Student: The target is the bacterial ribosomal silencing factor RsfS: MQQAEASRERKIDPIDLAVALAAVLDRKKADHIEVLDLRSITILADYFVLASGFARIQIQALCDAALEEGRLIKKKCRSVEGYEDSGWILMDYGDVIVHLLTEESRDYYRLERLWGDAPRVDWQTSPLPVHSEEGSK

The starting nanobody, numbered sequentially, is: EVQLVESGGGLVQPGGSLRLSCAASGGTYSFSLMGWFRQAPGKEREFVAAISGDGGGTAYADSVKGRFTISADNSKNTAYLQMNSLKPEDTAVYYCAKGKGLRFADWGQGTLVTVSS

A model of the two together, with the target as the first chain:
């Protein structure tokens, strides 16, 4: 068994990763989810995924859900900052950076204004087909 | 531990200019965020300006756009806020903040700017 061929047949594109992470955050009831396209603006990342929760315990749960989604699609998070003791968790996937903030922290730091003119990605038309749950829409 | 030291505050007449400096010591961070916030008496602290560590992103509060310019010299681990066309409503204590990565984590003690005729 050779671990050297752990090289994948193909890598997940950063946009597909960003959309998948946004979708899982939506399923876990995050608020104010945005995907920012930064490719023409900065070298810091290709995409930001922003989402909010009402409390630190919720953004921790959102982080856990995003980590599990990354594992399922074979994309490992390189680092997580702020998990234990802040209203702002940062998840570094390389070309995609996830920011999970309490609403209070989001209002205070105004993070999305730093790149507020960045194009938004329409993540809601992403990989899950829209199906009725239990016969309703 | 990162320490931030603001300087450049003072008394200035309306229409005047000041340049604030924020020197960071005790560490160097790749792709840091540096920013300025201010707090006027009786008001909540508000965002003023921020710059990404690579200089690719800047942001300004609407109230200061066109009048204030943020810049950074990463070789000196220093951020600057050039404040032109100052107004009495710019009177506040100005705080510098630095990111430990892409999050603001460290804060200075503040420098007072007073704009008064």

Tutor: All structures and binding effects here are computed estimates, untested by experiment.

Student: Is Thr58→Glu, in the binder's CDR2, enhancing, neutral or detrimental?

Tutor: The starting design has no reliable pose, so its contacts are unknown. The substitution is predicted to be detrimental. This variant also lacks a reliable pose, leaving the cause unclear.

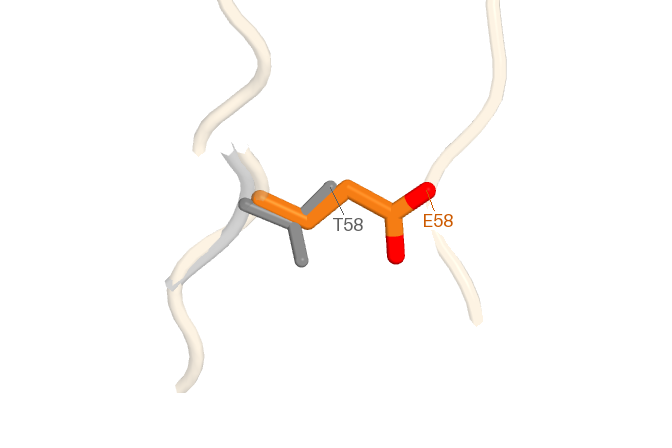
Thr58→Glu, superimposed on the new pose, with the old side chain gray and the new orange; target residues, blue elsewhere, are too distant to appear. In every panel, a dashed line is a polar contact in that particular model; the text counts only contacts that most of the models share.

Student: Does Asp54→Ser/Leu102→Phe/Phe104→Glu, spanning CDR2 and CDR3, gain affinity?

Tutor: No, predicted affinity falls below the start's, with no dependable contacts to explain why.

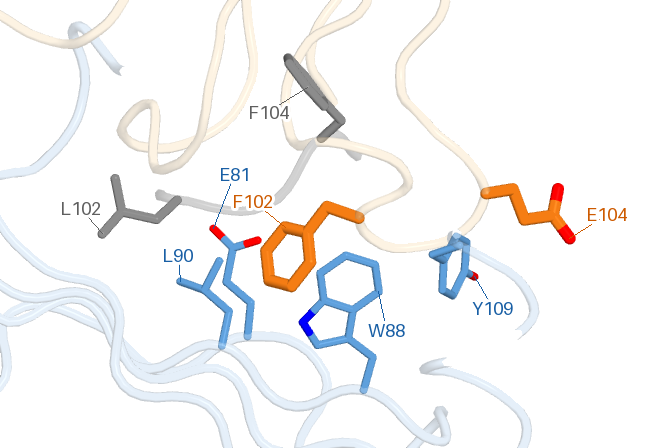
Leu102→Phe/Phe104→Glu, superimposed, with target Glu81, Trp88, Leu90 and Tyr109.

Student: Does Ile51→Val/Lys100→Thr/Leu102→Phe, in the same loops, loosen the binder's hold?

Tutor: Yes, the predicted hold is reduced, and the binder's placement stays uncertain.

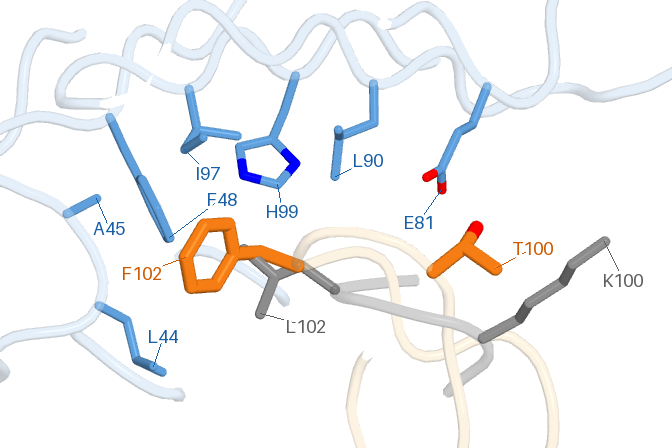
Lys100→Thr/Leu102→Phe near target Leu44, Phe48, Glu81 and Ile97.

Student: Does Ile51→Leu/Leu102→Tyr/Arg103→Glu make the association less stable?

Tutor: Yes, the modeled association is less stable, again without a trustworthy pose. The start remains the incumbent.

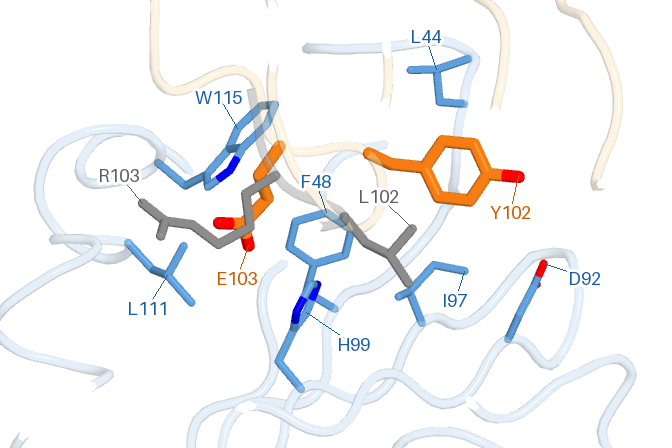
Leu102→Tyr/Arg103→Glu, superimposed, near target Phe48, Asp92, His99 and Trp115.

Student: Is binding lower or higher after Ile51→Asp/Leu102→Phe/Phe104→Tyr?

Tutor: Predicted binding is far higher, and this becomes the incumbent. A defined pose emerges, with binder Phe102 nestled among target Leu44, Ala45, Phe48, Ile97 and Trp115, a hydrophobic patch suited to an aromatic ring. Binder Tyr104 lies against target Trp88 and Tyr109, while Asp51 only grazes target Leu114. This variant alone cannot apportion the credit.

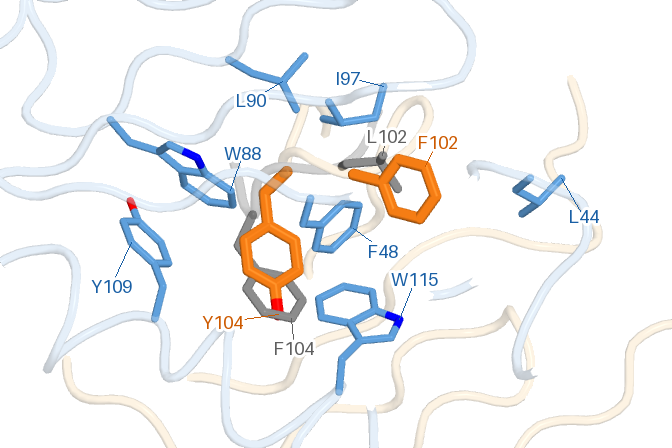
Leu102→Phe/Phe104→Tyr near target Leu44, Phe48, Trp88, Tyr109 and Trp115.

Student: How would you classify Tyr104→Phe, which changes the ring touching target Trp88 and Tyr109?

Tutor: As strongly detrimental to predicted affinity. Phe104 keeps target Tyr109 but loses Trp88, and binder Arg103 stops packing against target Glu81. The hydroxyl may help position CDR3, though no hydrogen bond from it is evident.

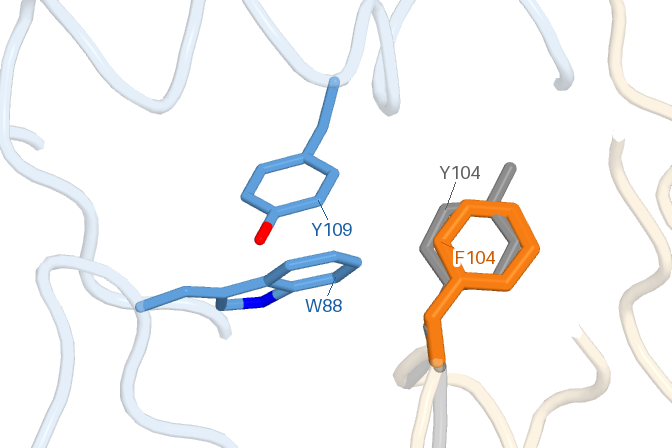
Tyr104→Phe with target Trp88 and Tyr109.

Student: Is Phe102→Leu, in the target's hydrophobic patch, a gain-of-affinity substitution?

Tutor: No, predicted affinity drops sharply, and the pose becomes uncertain. Leucine probably fills the patch less fully. Yet phenylalanine is no guarantee, since earlier variants carrying it alongside other substitutions fare poorly.

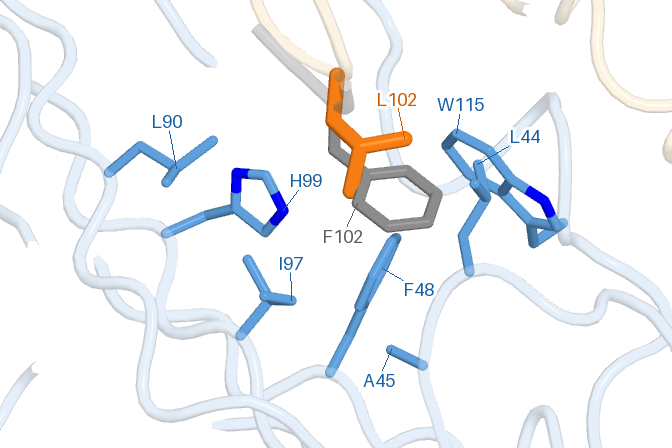
Phe102→Leu near target Leu44, Ala45, Phe48, Ile97 and Trp115.

Student: CDR2's Ala59 rests against target Leu114. Does Ala59→Asp weaken the hold?

Tutor: No, the predicted hold becomes firmer, and Asp59 joins the incumbent. It forms a salt bridge with target Arg110 and packs against Arg113, while binder Tyr60 gains a backbone hydrogen bond to that same Arg110. A negative charge likely suits this pair of arginines.

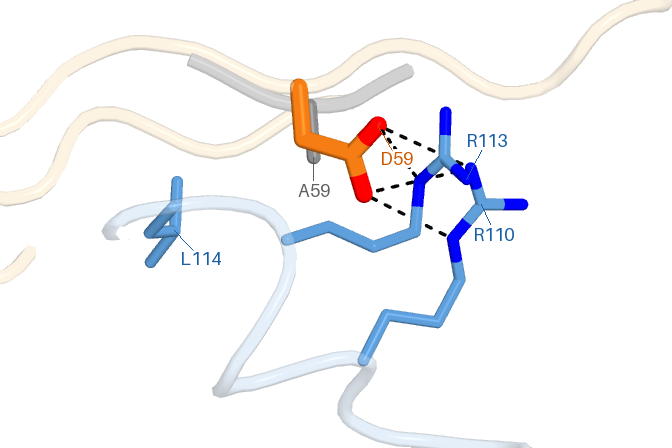
Ala59→Asp with target Arg110, Arg113 and Leu114.

Student: Binder Ser52 touches target Leu114 and Trp115, Gly57 hydrogen-bonds backbone to backbone with that leucine, and Tyr104 meets target Trp88 and Tyr109. Does Ser52→Tyr/Gly57→Glu/Tyr104→His destabilize the association?

Tutor: Yes, it is predicted to be much less stable, with no settled pose. Crowding in CDR2 or losing the tyrosine could each contribute.

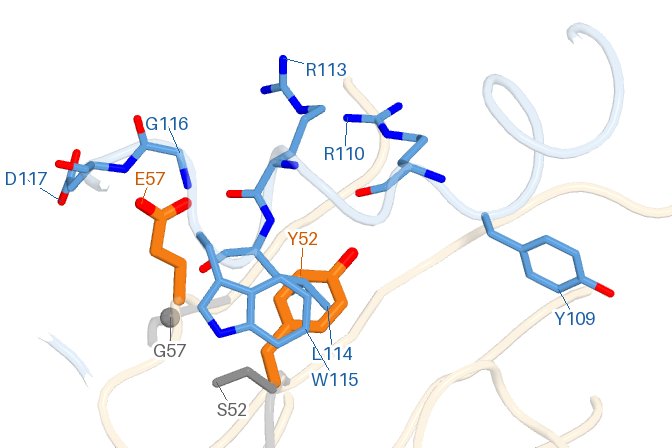
Ser52→Tyr/Gly57→Glu, overlaid on the earlier pose, near target Arg113, Leu114, Trp115 and Asp117.

Student: Binder Gly56 skims target Ile41, Leu114 and Trp115, Asp59 pairs with target Arg110, and Phe102 fills the hydrophobic patch. Is binding lower or higher after Gly56→Ile/Asp59→Ala/Phe102→Leu?

Tutor: Far lower, by prediction, and the binder cannot be placed reliably. Undoing two favorable substitutions could explain that without any harm from Ile56.

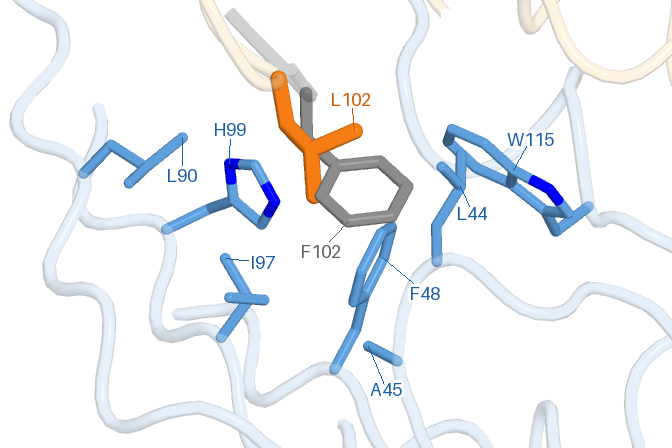
Phe102→Leu near target Leu44, Phe48, Ile97 and Trp115.

Student: CDR1's Met34 has no consistent target contact. How does Met34→Asp/Asp59→Ala/Phe102→Leu, with those same two reversions, classify?

Tutor: Strongly detrimental, the predictions say. Asp34 makes no consistent contact either. Ala59 touches target Arg113 and Leu114 without the salt bridge, and Leu102 meets target Phe48, His99 and Trp115 but misses Leu44, Ala45 and Ile97. Binder Asp54 and Gly57 also lose their hydrogen bonds to the target. These losses probably add up, though Asp34's share is unknown.

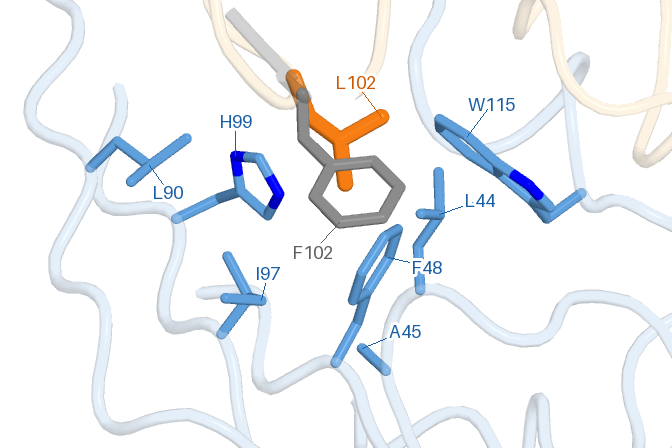
Phe102→Leu near target Leu44, Phe48, His99 and Trp115.

Student: Binder Ala50 contacts target Leu114, while Phe102 and Tyr104 supply CDR3's aromatic packing. Does Ala50→Gly/Phe102→Trp/Tyr104→Gln gain affinity?

Tutor: No, computed affinity falls steeply, and no convincing pose remains. Tryptophan may be too large for the patch, but the other substitutions remove packing surface too.

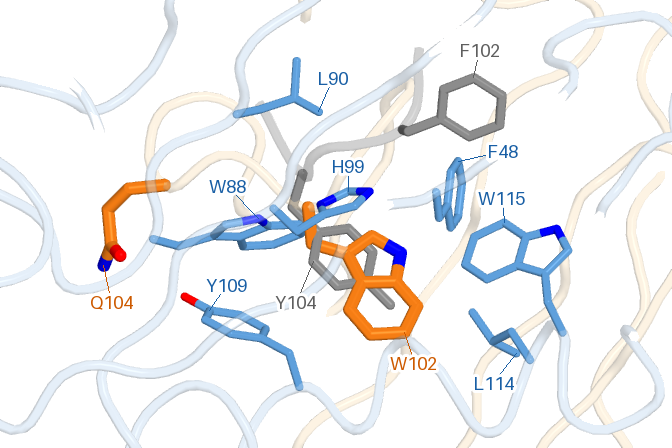
Phe102→Trp/Tyr104→Gln, overlaid on the earlier pose, near target Phe48, Trp88, Tyr109 and Trp115.

Student: CDR2's Asp54 packs against target Thr42 and Trp115, with a backbone hydrogen bond to the former and another hydrogen bond to the latter. Does Asp54→Glu reduce the hold?

Tutor: Yes, the expected hold is reduced. Glu54 merely brushes target Thr42, Leu44 and Trp115, and both bonds disappear. The charge is unchanged, so the extra length probably spoils the fit.

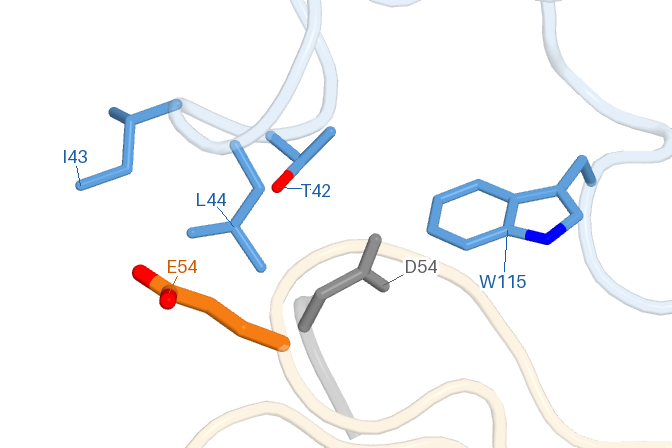
Asp54→Glu with target Thr42, Ile43, Leu44 and Trp115.

Student: Binder Asp54 makes those bonds, Gly57 bonds to target Leu114, and Thr58 grazes target Arg113 and Leu114. Does Asp54→Ser/Gly57→Met/Thr58→Trp make the association less stable?

Tutor: Yes, modeled stability declines. Ser54 hydrogen-bonds to target Thr42 but loses Trp115. Met57 lies against target Ile41, Leu114, Trp115 and Asp117 without the backbone bond, and Trp58 hardly reaches target Leu114. Binder Asp59 gains contact with that leucine, while binder Phe31 leaves target Leu44. The added packing apparently cannot replace the lost bonds.

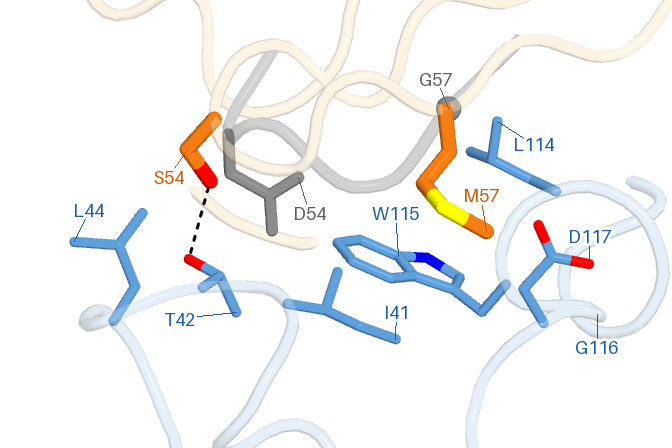
Asp54→Ser/Gly57→Met near target Ile41, Thr42, Leu114 and Trp115.

Student: Binder Ser52 meets target Leu114 and Trp115, Asp59 the target's arginines, and Tyr104 its Trp88 and Tyr109. Is binding lower or higher after Ser52→Ile/Asp59→Ala/Tyr104→Pro?

Tutor: Predicted binding is far lower, and the binder sits differently. Pro104 still touches the same aromatic pair, but Ile52 makes a backbone hydrogen bond to target Arg78, and Ala59 meets target Ile43. Displacing CDR2 from its usual partners is the likely cost.

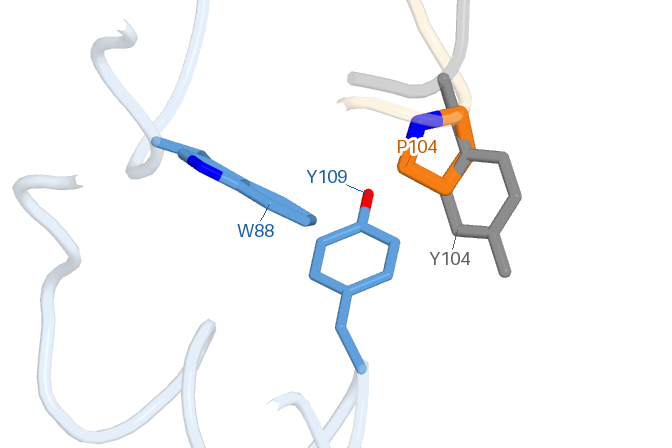
Tyr104→Pro with target Trp88 and Tyr109.

Student: CDR1's Phe31 leans on target Leu44. Is Phe31→Ile enhancing, neutral or detrimental?

Tutor: About neutral for predicted affinity, so the incumbent stays. Ile31 makes no lasting contact, suggesting that this packing contributes little.

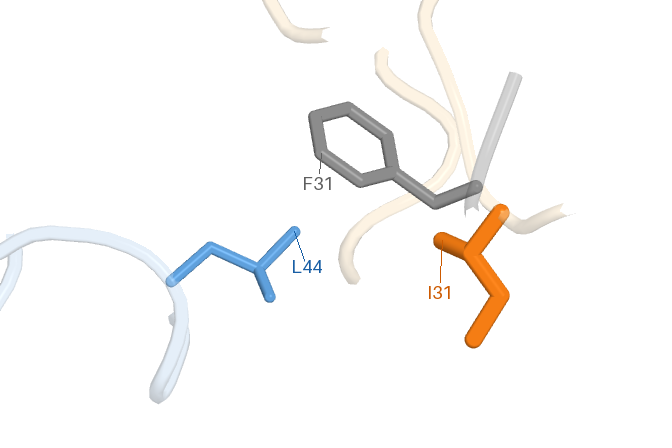
Phe31→Ile with target Leu44.

Student: Binder Asp51 and Gly56 touch the target only lightly, while Asp54 bonds to target Thr42 and Trp115. Does Asp51→Ile/Asp54→Ser/Gly56→Ile gain affinity?

Tutor: No, predicted affinity is greatly reduced, and the pose is uncertain despite an unchanged CDR3. The shape of CDR2 may be disturbed, but no single substitution can be blamed.

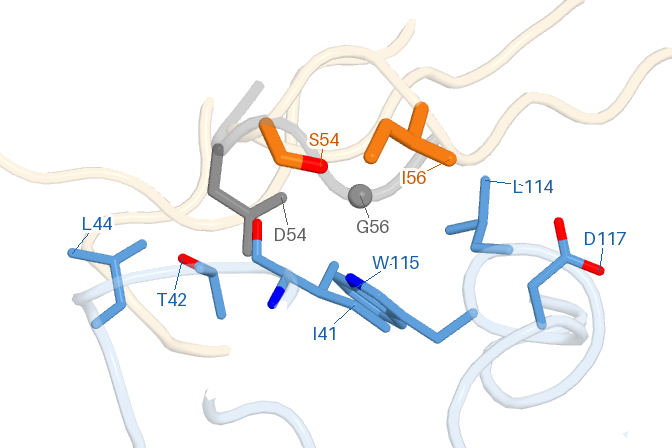
Asp54→Ser/Gly56→Ile near target Ile41, Thr42, Leu114 and Trp115.

Student: CDR1's Ser30 has no regular target partner. Does Ser30→Gly loosen the hold?

Tutor: No, the predicted hold is essentially unaffected, and the incumbent stays. Gly30 also lacks a partner, which probably explains the tolerance. Binder Asp54 picks up contact with target Leu44, without evident benefit.

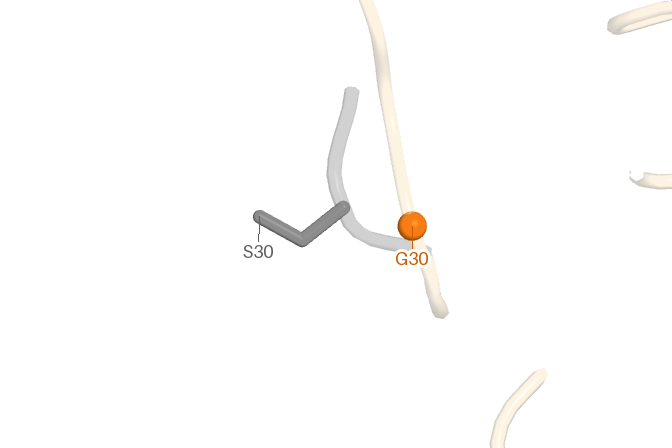
Ser30→Gly, with no target residue near enough to draw.

Student: Which design is best overall?

Tutor: The one carrying Ile51→Asp/Ala59→Asp/Leu102→Phe/Phe104→Tyr, which has a confidently modeled interface and far better predicted binding than the start: EVQLVESGGGLVQPGGSLRLSCAASGGTYSFSLMGWFRQAPGKEREFVAADSGDGGGTDYADSVKGRFTISADNSKNTAYLQMNSLKPEDTAVYYCAKGKGFRYADWGQGTLVTVSS

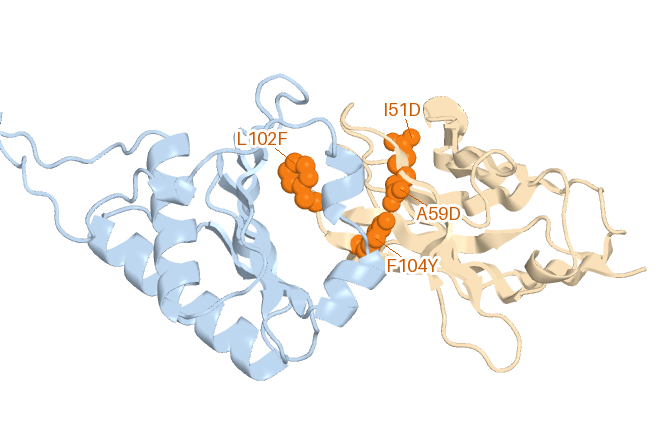
The final complex, with the target pale blue, the binder pale orange and side chains differing from the start as orange spheres.

Student: What does this target want from a binder?

Tutor: The predictions favor two aromatic anchors in CDR3: Phe102 in the hydrophobic patch around target Phe48 and Trp115, and Tyr104 against target Trp88 and Tyr109. Between them, binder Arg103 hydrogen-bonds to target Ser86 and the Trp88 backbone.

In CDR2, they favor acidic Asp59 facing target Arg110, and the short Asp54 beside target Thr42 and Trp115. The binder's small Ala50, Ser52 and Gly57 fit around target Leu114, although these, like binder Asp51, are only ever changed in combination. Framework Phe37, Phe47, Tyr60 and Trp107 add contacts along target Tyr108 to Arg110.

The predictions argue against leucine at binder position 102, phenylalanine at 104, glutamate at 54 and, less certainly, added bulk in CDR2. Positions 30 and 31 in CDR1 appear more forgiving.